# Fitting a minibinder to a Shewanella helix-turn-helix protein

The site on this Shewanella helix-turn-helix domain-containing protein posed a problem of mixed chemistry. Aromatic and aliphatic side chains lay beside histidines, acidic residues and exposed loop backbone, so a partner had to cover greasy surface without stranding polar groups away from water.

Target sequence: MTQDNASGDQVSKQHKAFLRKLYLAHLMDDARHNLLSLGKLTGMPRRTLQDAIASFADIGIEVEFVQDGERHNAGYYRIRTWGPISSAWMDTHVDEVKSLLGVDDADGQATAGNGA

Starting minibinder, 63 residues: SNYTLEEYREIVERLFNEVPPEPGLQVEGLKKLYDKAMKGDRDTAKMVAEVFANLRELFRRLQ

Predicted starting complex, target first:
């Protein structure tokens, strides 16, 4: 009766890392984001976001940062390729991925079924 | 788990030839990676195999 979370029903750390990358890549496709807006939207620490984005290539996703206009702080992440992963599939499964990650969208998106 | 290069390549070869393709995969993006994996690029073969394993795990949890 330990609380050590054998890998039965719990999402492993490795699997969460995979899901996090999918979710972030989807958000970048869905709207223009930088680290600040991603942090506000996801609640993830900046270092977590940076590490995940730097690791996109580990699952074949290529991301670039696009300078938008002449204002130096105007830029956003853009997915150059999803590699082996279907973005269309991700578009239809965003909510499920968020649920598995335990990410809440914002105040208005509290998930009562999640434990919510 | 960490497979040998040949085990990863075998996994990638099966997944690439699967019809219909595994949900969550896109075949066009996979083609570029498949070529690298089959030429012996172990990091690419491992990446594709682990992406597939993670997609299958995701689908299993969503069922």

All structures and effects on binding described here were computed, and none was measured. Each round mutated the incumbent, the best design so far, and its mutations were carried forward only where stated.

## Helix 3 and its support from helix 2

Round 1 combined L33F, N54S and L62R. Binder L33 had rested on target P84, N54 had hydrogen-bonded to target H15 and touched F18, and L62 had met target W89 and E96. The variant was predicted to be a far weaker binder than the incumbent. It could not be placed reliably on the target, and no single mutation could be blamed.

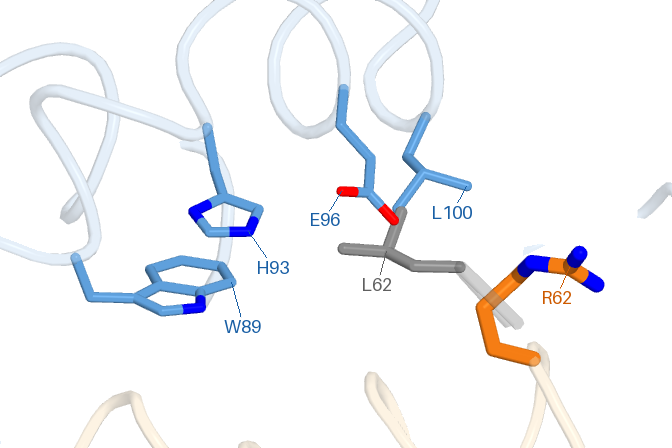
L62R near target W89, H93 and E96, with the old side chain gray, the new one orange and target residues blue. In every panel, a dashed line is a polar contact in that particular model; a bond that most other predictions lack is treated as absent in the text.

Round 2 introduced P23V, V51M and R61D. Binder loop residue P23 had grazed target W89, and V51 had contacted target I59, P84 and I85. Binder R61 had hydrogen-bonded to the target backbone at D9 and Q10 while lying against V11 and L100. Applied to the incumbent, the set strongly disfavored predicted binding. No dependable complex emerged. Swapping a long cationic donor for a short acid was one plausible cause.

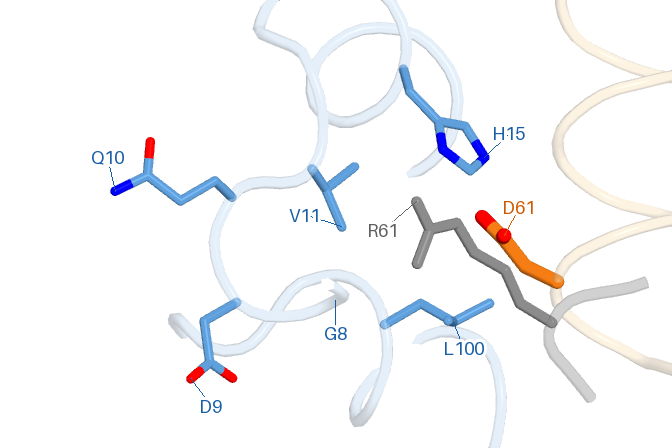
R61D with target D9, Q10, V11 and L100.

Round 3 made V51I, N54D and R61K, at helix 3 positions that had faced target I59, H15 and the D9 backbone, respectively. Computed affinity diminished. Binder I51 met target D58 and I59, D54 only brushed target H15, and K61 found no lasting partner. The lost hydrogen bonds may have mattered, although the mutations were not separated.

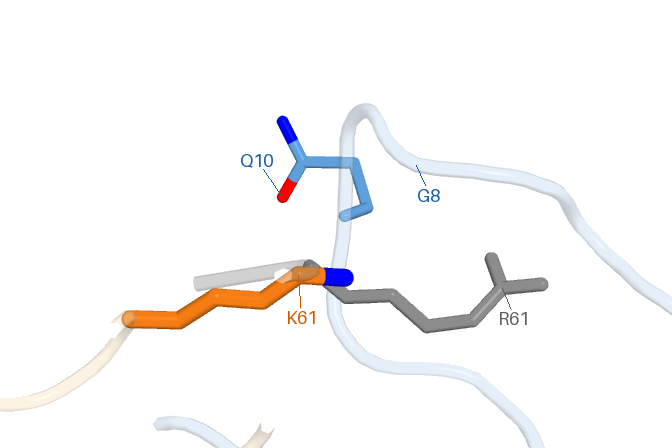
R61K near target G8 and Q10, with the old binder laid onto the new pose.

Round 4 tested E57D, shortening a helix 3 side chain that had leaned on target H15. Taken alone, this variant was expected to bind far less tightly. The aspartate hardly reached H15. Because the charge was unchanged, reach or aspartate's poorer helix propensity probably mattered, but the small contact change did not explain so large a loss.

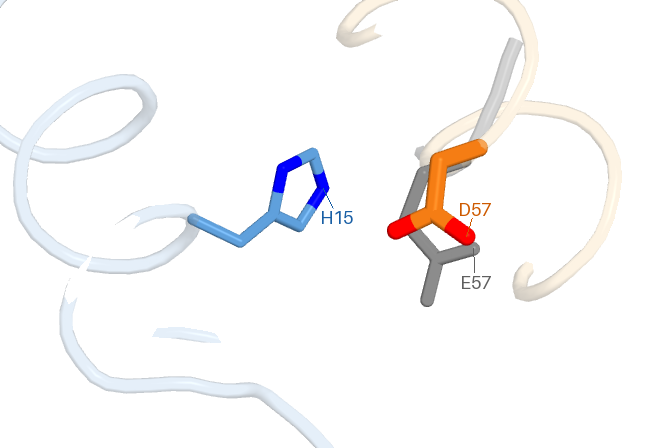
E57D beside target H15.

Round 5 made L33Q in helix 2, where leucine had touched target P84. The modelled effect was to weaken binding greatly. No trustworthy placement remained to inspect, but a polar amide plausibly suited the nonpolar proline ring poorly.

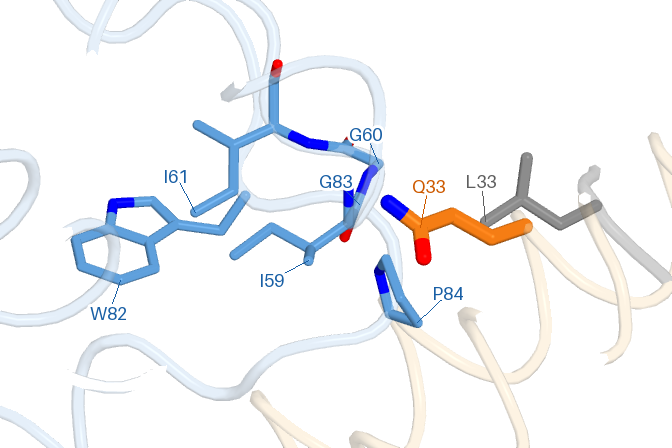
L33Q near target I59, G60 and P84, with the variant laid onto the earlier design's pose.

Round 6 tried L58A in helix 3, where leucine had contacted target L19 and W89. Predicted binding was lower. Alanine still touched W89 but no longer reached L19, while binder L62 gained target H93. A methyl group probably covered too little of this hydrophobic patch.

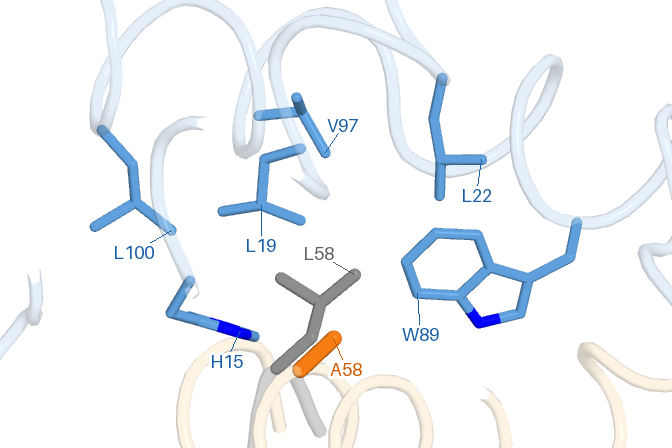
L58A among target L19, L22, W89 and V97.

Round 7 combined L25M, L55P and R61K. Binder loop residue L25 had lain against target P84, L55 against target F18, and R61 along the target backbone at D9 and Q10. The variant was a much weaker binder in the prediction, with no reliable bound arrangement. Proline may have disrupted helix 3, since it lacks a backbone NH, but its effect was not isolated.

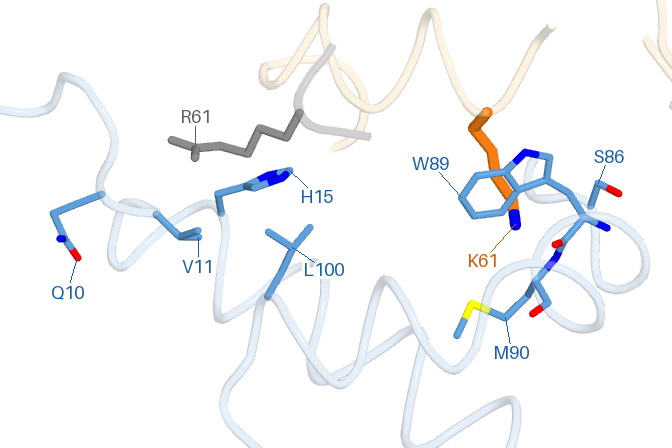
R61K near target Q10, V11 and L100, with the variant laid onto the earlier design's pose.

## The target's H15 helix and P84 loop

Round 8 tested N54M, replacing the helix 3 asparagine that had hydrogen-bonded to target H15 and touched F18. The mutation favored computed binding, and the variant became the incumbent. Methionine gave up the hydrogen bond but lay across target Q14, H15 and F18. Elsewhere, binder Q26 gained a hydrogen bond to the target's I85 backbone, while binder M47 and L58 lost some packing. Either the broader coverage or the shifted fit could have supplied the gain.

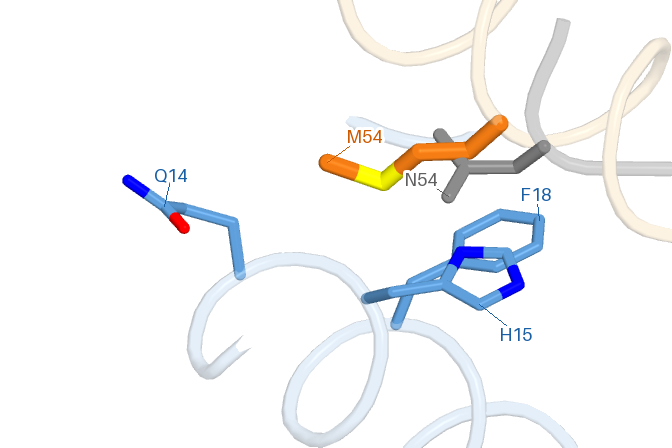
N54M with target Q14, H15 and F18.

Round 9 made L25V in the binder loop, where leucine now only skimmed target P84. Predicted affinity was about the same, and the incumbent stayed. Valine touched P84 just as lightly, suggesting that this position contributed little.

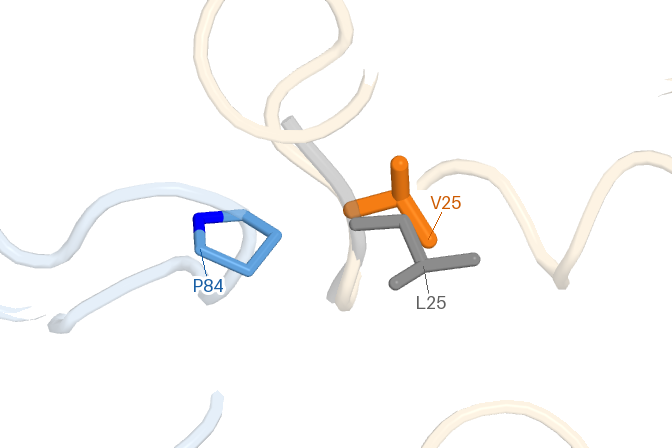
L25V beside target P84.

Round 10 joined L25V, at that glancing contact, with Q26N and R61K. Binder Q26 had hydrogen-bonded to the target backbone at G83, P84 and I85, while R61 had bonded to the target's D9 backbone and touched L100. This variant was expected to bind less tightly. Binder N26 kept the main-chain bond to P84 but lost those to G83 and I85, and V25 and K61 made only faint contacts. Asparagine was probably too short, though R61K may have shared the blame.

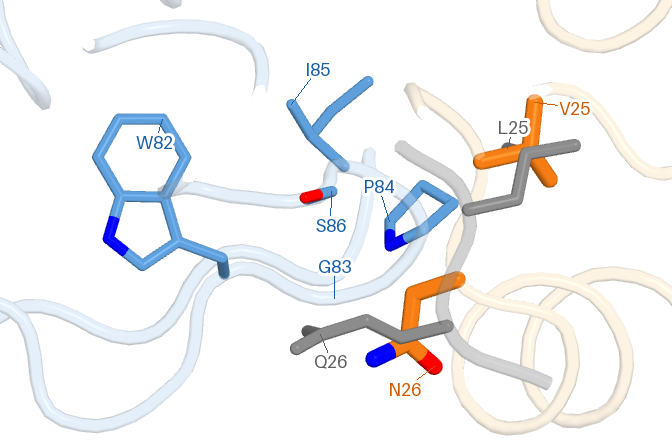
Q26N and L25V along target G83, P84, I85 and S86.

## Around target D58 and I59

Round 11 tried L33M, where the helix 2 leucine now met target I59, G60 and P84. The mutation weakened modelled binding. Methionine reached the same residues, but binder Q26 lost its hydrogen bond to target I85. Together with the glutamine and phenylalanine variants, this suggested that leucine's shape mattered as well as its hydrophobicity.

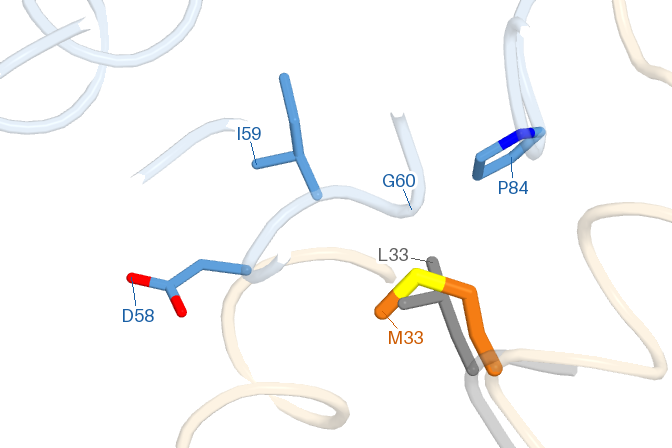
L33M with target I59, G60 and P84.

Round 12 made V51T in helix 3, where valine had rested against target I59. Predicted binding was higher, and T51 joined M54 in the incumbent. Threonine kept the I59 contact and hydrogen-bonded to the target's D58 backbone, while binder L58 gained target F18. Threonine likely suited the spot by adding a hydroxyl within valine's outline. The larger methionine and isoleucine had appeared only in losing combinations.

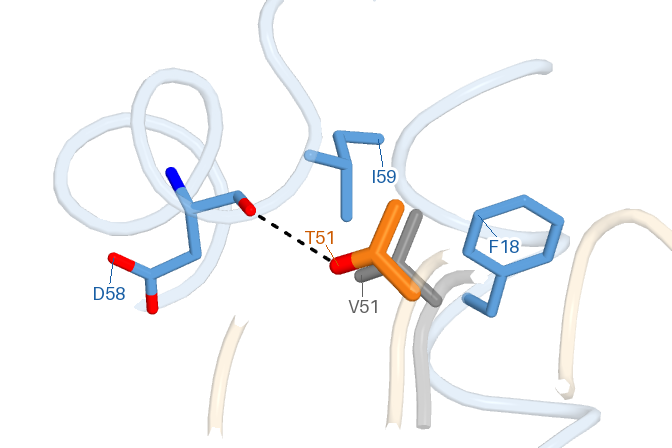
V51T with target F18, D58 and I59.

## The interface rim and the target's aromatic residues

Round 13 combined P21K, L25V and M54N. Binder P21, in helix 1, had made no persistent target contact, L25 had grazed target P84, and M54 had covered target Q14, H15 and F18. The variant was predicted to be a stronger binder and became the incumbent. Binder K21 found no steady partner, V25 remained marginal, and N54 restored the hydrogen bond to H15.

The contacts did not explain the gain, since methionine had earlier beaten asparagine and L25V alone had been neutral. The preference at position 54 may have depended on the surrounding sequence, or P21K may have acted through the binder's own structure.

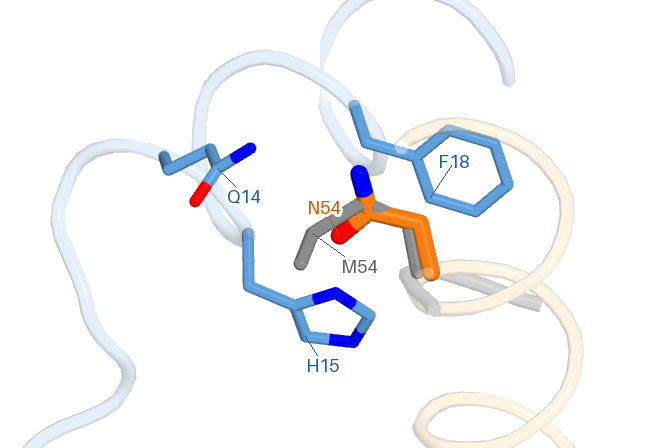
M54N with target Q14, H15 and F18.

Round 14 tested G29S in helix 2, where glycine had lightly touched target G83 and P84. The mutation was roughly neutral for computed binding and was not kept. Serine settled against both residues and hydrogen-bonded to the G83 backbone, but binder Q26 lost its hold on target I85. These and other gains and losses apparently cancelled.

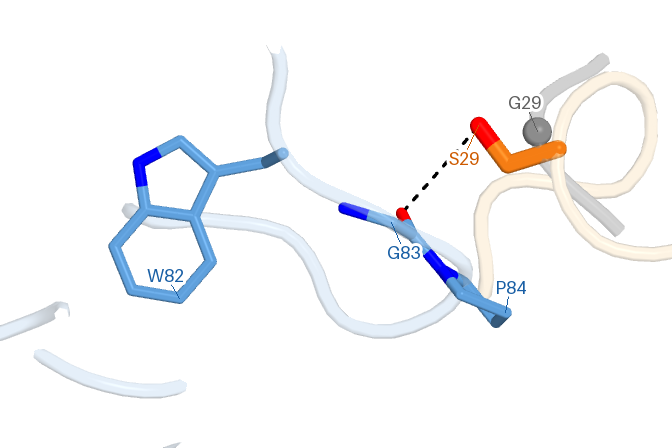
G29S near target W82, G83 and P84.

Round 15 made F59W in helix 3, where phenylalanine had lain against target W89. Predicted affinity fell sharply. The new tryptophan still met W89, and some contacts formed elsewhere, but binder Q26 lost its bond to target I85 and its packing with S86, and binder L30 left target P84. The larger ring may have shifted the binder along the target loop.

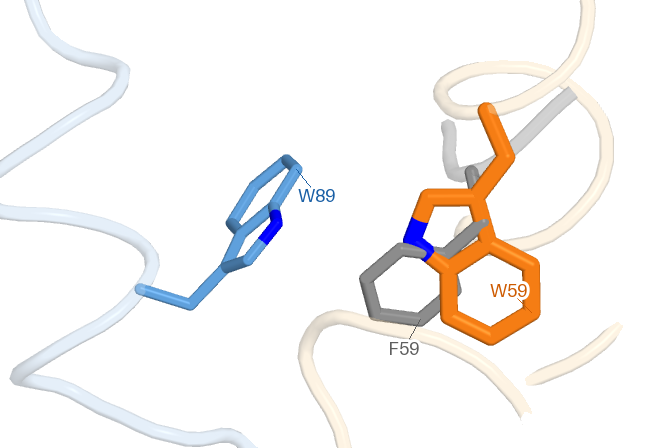
F59W beside target W89.

Round 16 tried L55K, replacing a helix 3 leucine nestled among target F18, P84 and I85. On its own, this mutation was expected to make binding far less tight. No credible complex was found, probably because burying a charge among nonpolar groups was too costly.

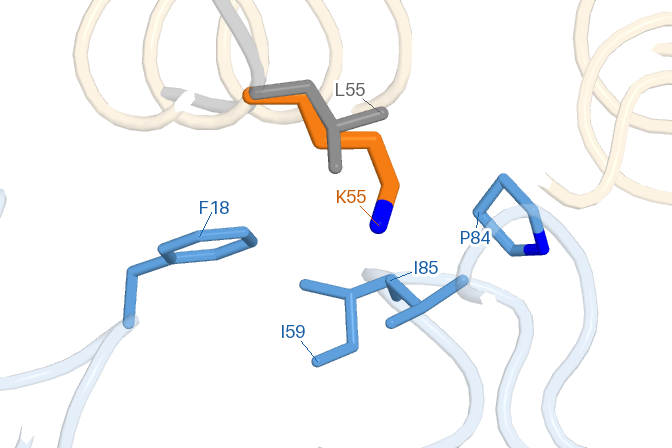
L55K near target F18, I59, P84 and I85, with the variant laid onto the earlier design's pose.

## The whole interface

The best design overall came from round 13, with a confidently modelled interface and far better predicted binding than the start. It carried P21K, L25V and V51T, position 54 having returned to asparagine.

Final sequence: SNYTLEEYREIVERLFNEVPKEPGVQVEGLKKLYDKAMKGDRDTAKMVAETFANLRELFRRLQ

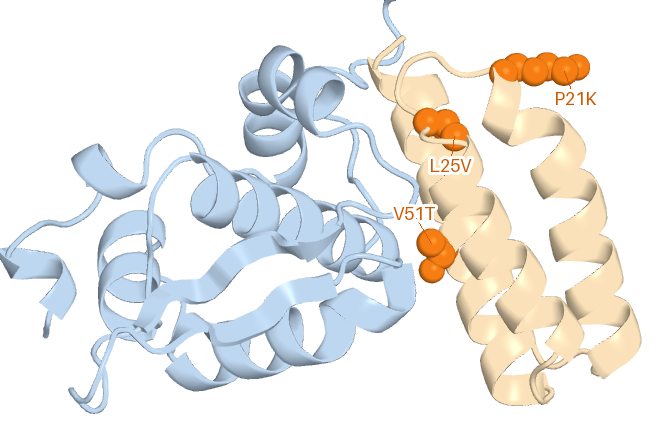
The final complex, with the target pale blue, the binder pale orange and side chains that differ from the start as orange spheres.

The predictions favored a closely fitted hydrophobic centre. It used binder L33 against target I59, G60 and P84, binder L55 against target F18, P84 and I85, and binder L58, F59 and L62 around target W89.

Around that centre, they favored polar side chains of suitable reach: binder Q26 along the target backbone from G83 to I85, a small hydroxyl-bearing T51 at the target's D58 backbone, and E57 beside target H15. Binder position 54 accepted asparagine or methionine. Every variant that replaced binder Q26, R61 or L62 fared worse, though always alongside other mutations.

Within the binder, the predictions argued against polarity or altered shape at 33, charge at 55, shorter side chains at 57 or 58, and extra bulk at 59.